# Mutating a minibinder against a bacterial SDR family oxidoreductase

The target is a bacterial SDR family oxidoreductase, possibly just one domain of it.

Target sequence: MTKVGALEFADYGIRVNSVHPGLIDTPMTQDENNAASLAEFAKAIPLKRAARPEEVTNLVLYLASDDSSYSTGSEFVIDGGSSPF

Starting binder: SNYPYEFEVVLTKNGKEIFVDRGANSEEKLEGAIEMATMIIKAMEKRGWTYRIKSEDEELKEKVIKRIEELL

Every structure and binding outcome here is a computed prediction, with no experiment behind it.

## 1. K29->N and E31->L

This mutant is predicted to bind about as well as the starting design, which remains the incumbent. Both mutations lie in the binder's first helix. N29 gives up the lysine's contact with target F41, while L31 rests against target M28 as the glutamate does. A more hydrophobic neighbour for that methionine brings no evident gain in this pairing.

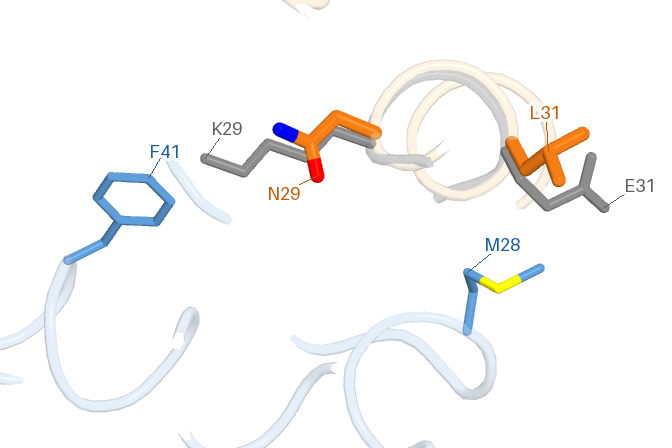
Binder E31->L and K29->N, with old side chains in gray, new ones in orange, and target M28 and F41 in blue. Each close-up shows one of several predicted models, with close polar atoms joined by dashes; the text counts only contacts that most of the models share.

## 2. F19->N and G32->P

Predicted binding is essentially unchanged, so neither mutation is kept. Binder position 19 sits in the second strand, where its backbone hydrogen bonds to the backbone of target N17 and V19. Asparagine preserves this pairing and the contact with target S18, but loses the ring's contact with target V16. In the binder's first helix, P32 gains a contact with target T29. The backbone pairing may explain why a small polar side chain is tolerated at 19.

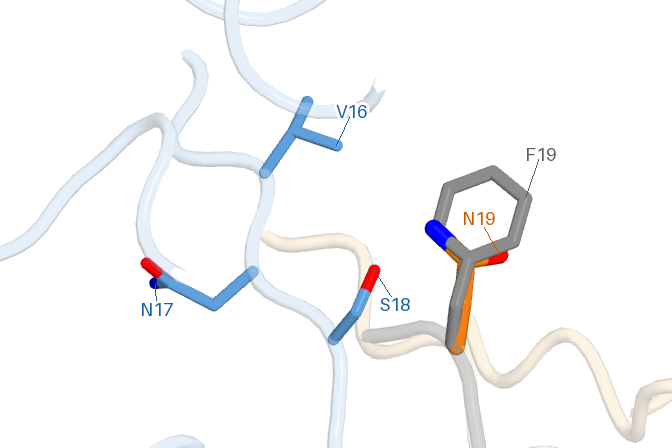
Binder F19->N with target V16, N17 and S18.

## 3. K16->S and E17->I

Together these second-strand mutations are predicted to improve binding, and the mutant becomes the incumbent. Binder K16 forms a salt bridge with target D66 and a hydrogen bond to the backbone of target A64, but also puts a positive charge near target R15. Serine gives up all of this, only grazing target I14 and R15. Binder I17 retains the backbone bonds to target R15 and N17 and the contact with target V16.

Relief of charge repulsion could outweigh the lost bonds, and isoleucine suits both a strand and a valine neighbour. This mutant cannot separate the explanations.

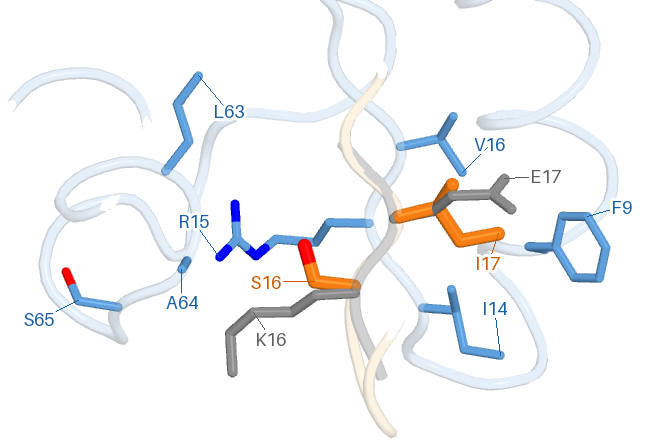
Binder K16->S and E17->I, with target residues including I14, R15, V16 and A64.

## 4. K29->S and A43->E

The prediction is for improved binding, so both first-helix mutations are carried forward. Binder A43 hardly reaches target T57, whereas the longer glutamate lies against target T57 and L61, presumably using its methylene groups. Position 29 is peripheral: in the preceding incumbent the lysine only brushes target F41, and serine only brushes target M28. The added packing is a plausible cause, but neither mutation is tested alone.

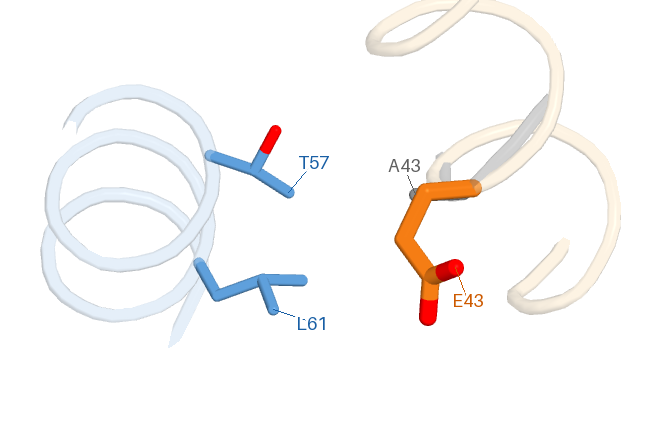
Binder A43->E with target T57 and L61.

## 5. G15->A

This mutation is predicted to impair binding and is dropped. In the loop leading into the binder's second strand, either residue makes a backbone hydrogen bond to target R15. Further along, however, binder V20 loses contact with target V19. Glycine allows backbone angles that alanine disfavors, so a strained turn may shift the strand, although the local contacts show no cause.

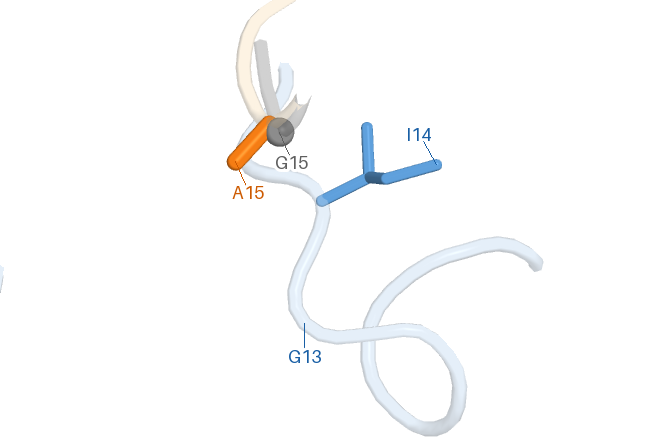
Binder G15->A with target G13 and I14.

## 6. I65->E

Computed binding stays about level, and the incumbent stands. The position is in the binder's second helix, where neither side chain makes lasting contact with the target. That probably explains why even a swap from hydrophobic to charged goes unnoticed.

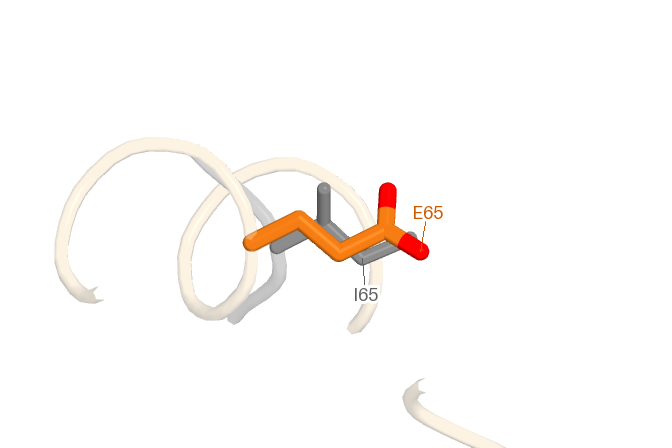
Binder I65->E, with no target residue near enough to draw.

## 7. E43->Q

Little change in binding is predicted, so the binder keeps E43. Glutamine loses the contacts with target T57 and L61, while binder I40, about a helical turn away, picks up target T57. Either this compensates, or the glutamate's packing matters less than mutant 4 suggests.

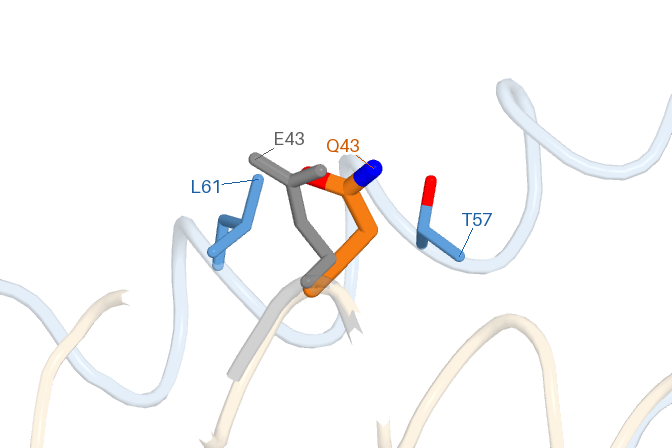
Binder E43->Q with target T57 and L61.

## 8. R22->F

This mutation is predicted to improve binding and joins the incumbent. Binder R22, in the second strand, touches target P21 and hydrogen bonds to the backbone of target P21 and G22. Phenylalanine keeps only the packing against the proline. Elsewhere, binder E28 loses a hydrogen bond to target N34, and binder E43 loses target T57.

The gain therefore comes despite lost contacts. Aromatic rings stack well on proline, and phenylalanine avoids the cost of stripping water from a charge, so the quality of the fit may be what counts.

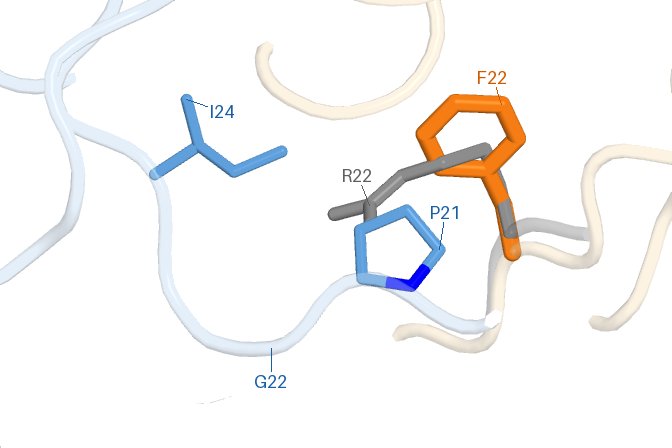
Binder R22->F with target P21, G22 and I24.

## 9. I18->E and M39->A

The pair is predicted to impair binding severely and is discarded. From the second strand, binder I18 nestles against target V60, L63 and A64, a hydrophobic helix face. Glutamate retains only L63. In the first helix, binder M39 reaches target P27 and P53, and alanine reaches neither.

New contacts elsewhere, including binder M44 with target L61, do not rescue the mutant. Placing a charge on a nonpolar patch and removing the methionine's packing could both be costly, in unknown proportions.

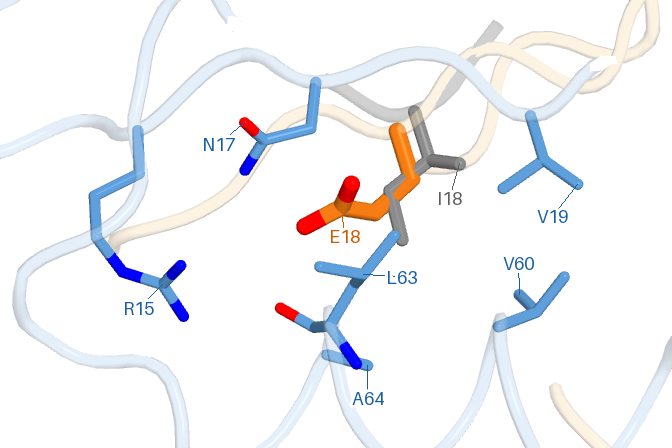
Binder I18->E, with target residues including V60, L63 and A64.

## 10. I18->W

Predicted binding is heavily impaired, and the binder keeps I18. Tryptophan holds on to target L63 but trades target V60 and A64 for N17 and F76. Binder S16 also loses its hydrogen bond to the backbone of target R15, although binder G15 gains one there. This single mutation shows that position 18 is sensitive in its own right. Hydrophobicity seems insufficient, probably because the large ring cannot sit where isoleucine does.

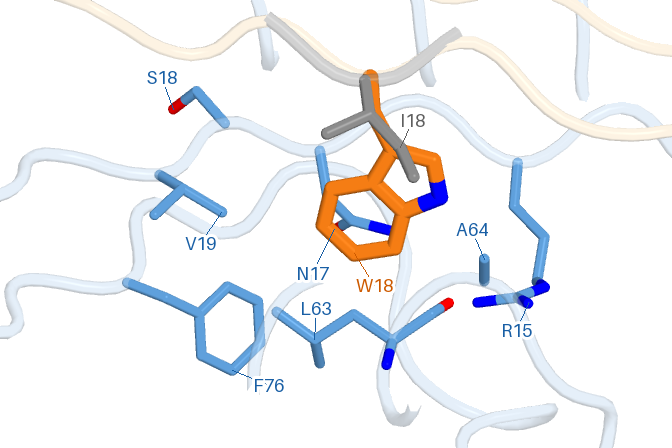
Binder I18->W, with target residues including N17, L63, A64 and F76.

## 11. E35->Y

The mutant is expected to bind much like the incumbent and is not adopted. Binder E35, in the first helix, lies along target T26, P27 and M28, hydrogen bonding to T26 and the M28 backbone. Tyrosine loses those bonds and the M28 contact but still covers target T26 and P27, while binder M39 lets go of P27. The ring's broad surface may make up for the missing polar interactions.

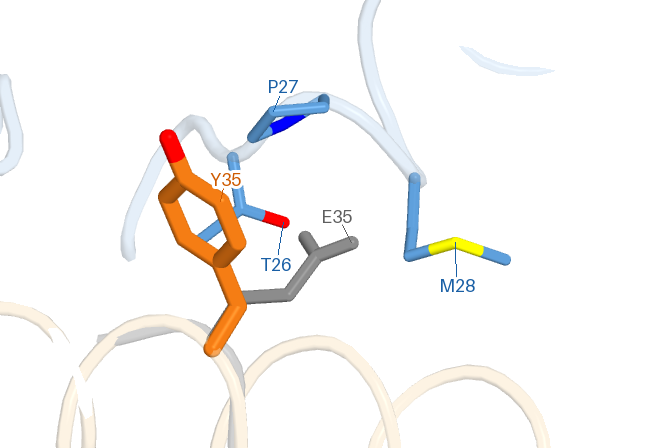
Binder E35->Y with target T26, P27 and M28.

## 12. F19->Q and F22->Y

These second-strand mutations are predicted to impair binding, so both phenylalanines stay. Binder Q19 maintains the backbone pairing and the contact with target S18 but loses target M1 and V16. Binder Y22 only skims target P21. Since a similarly polar asparagine at 19 is tolerated in mutant 2, suspicion falls on the loosened proline contact, though neither mutation is isolated.

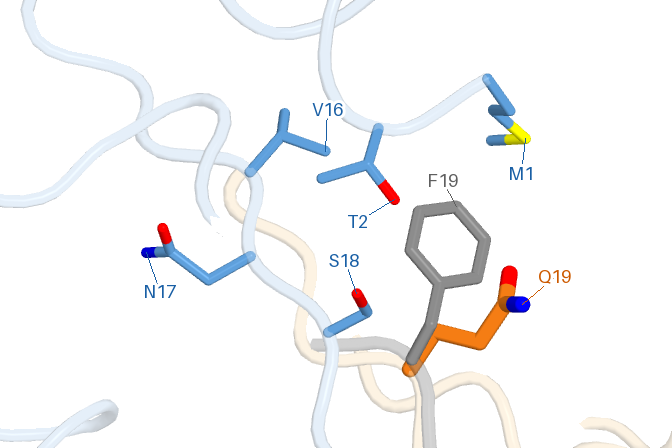
Binder F19->Q with target M1, T2, V16, N17 and S18.

## 13. F19->M and K54->E

No appreciable shift in binding is predicted, and the incumbent remains. Binder M19 exchanges target M1 and V16 for T2, keeping target S18 and the backbone pairing. Binder K54, in the third strand, scarcely meets target M1, and glutamate makes no sustained contact. Again, the backbone at 19 appears to matter more than the side chain.

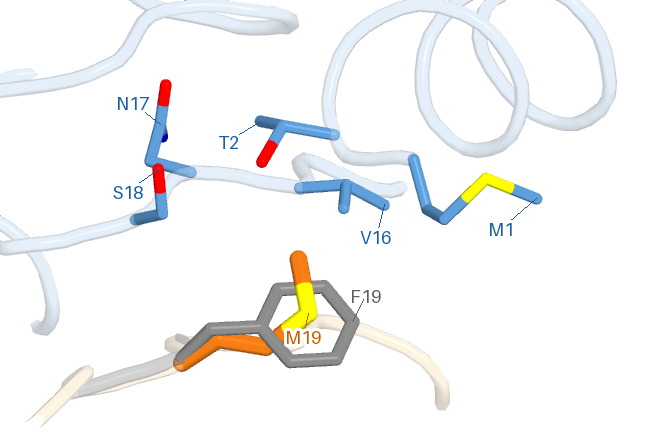
Binder F19->M with target M1, T2, V16, N17 and S18.

## 14. I17->E and M44->L

Modelled binding holds roughly steady, so neither mutation is taken up. Restoring binder E17 preserves the backbone bonds to target R15 and N17 and the contact with target V16. In the first helix, binder L44 still touches target V60 and swaps target A64 for L61. One medium-sized hydrophobic residue seems able to replace another on this nonpolar surface.

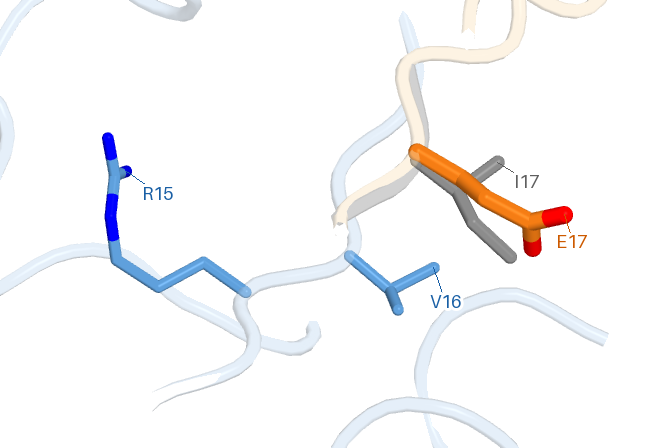
Binder I17->E with target R15 and V16.

## 15. L11->I and E35->P

This combination is predicted to impair binding and is set aside. Binder position 11, in the first strand, has only marginal contact with target V60 either way. Binder P35 loses the glutamate's hydrogen bonds and its packing along target T26 to M28, leaving a faint touch on T26. Binder E31 and M36 also lose target M28 and P53, respectively, and contacts around binder S16 rearrange.

Proline is the likelier culprit, though it is not tested alone. Unlike tyrosine, it offers little replacement surface, and it may distort the helix.

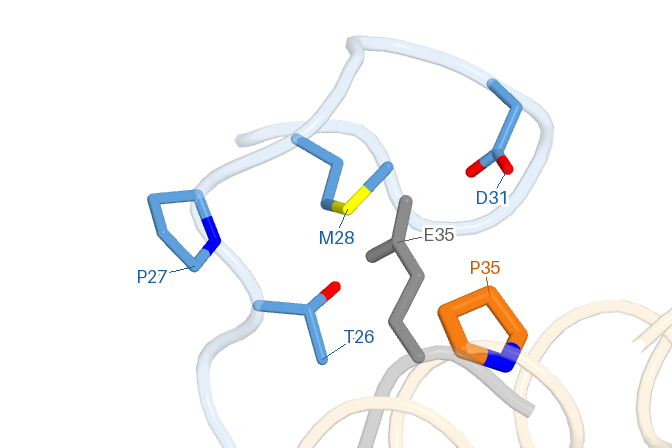
Binder E35->P with target T26, P27, M28 and D31.

## 16. I17->E

On its own, this reversion leaves predicted binding about the same, and the binder keeps I17. The backbone bonds and the contact with target V16 persist, although binder F22 loses its contact with target P21, a caution against reading too much into that contact alone. With position 17 so tolerant, K16->S looks the more likely source of the gain in mutant 3.

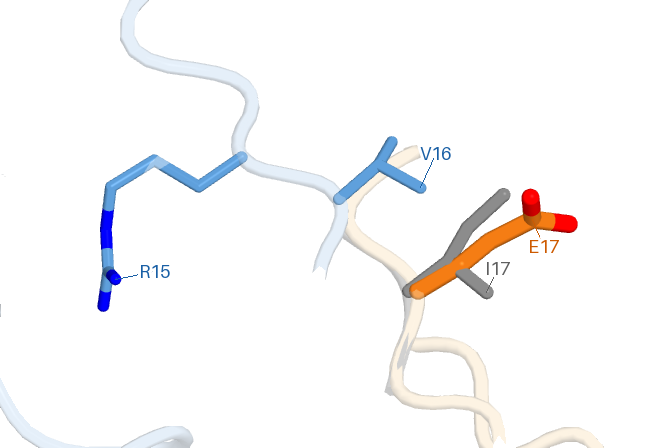
Binder I17->E beside target R15 and V16.

## The final design and what the target wants

The best design is mutant 8, carrying K16->S, E17->I, R22->F, K29->S and A43->E. It is predicted to bind far better than the start, and its interface is modelled with confidence.

Final binder: SNYPYEFEVVLTKNGSIIFVDFGANSEESLEGAIEMATMIIKEMEKRGWTYRIKSEDEELKEKVIKRIEELL

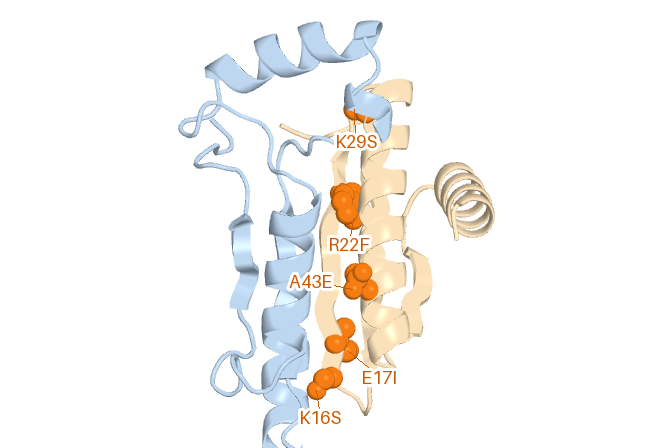
The whole final complex, with the target in pale blue, the binder in pale orange, and side chains that differ from the start as orange spheres.

The predictions favor a binder strand that pairs, through the backbones of positions 17, 19 and 21, with target R15, N17 and V19. The side chains at 17 and 19 have some latitude. At 18 they favor a compact hydrophobic isoleucine against target V60, L63 and A64. They also prefer glycine to alanine at 15, phenylalanine to arginine at 22, and probably a small neutral residue at 16.

The binder's first helix supplies most of the remaining interface. Position 35 does well with glutamate or tyrosine covering target T26 and P27. Hydrophobic binder M36, M39, I40 and M44 line the target helix from P53 to A64, although their individual contributions are not isolated. Position 43 accepts glutamate or glutamine.

The clearest things to avoid are a bulky ring at binder position 18 and alanine at 15. A charge at 18, alanine at 39, proline at 35, and Q19 with Y22 also look unfavorable, but that evidence comes only from double mutants.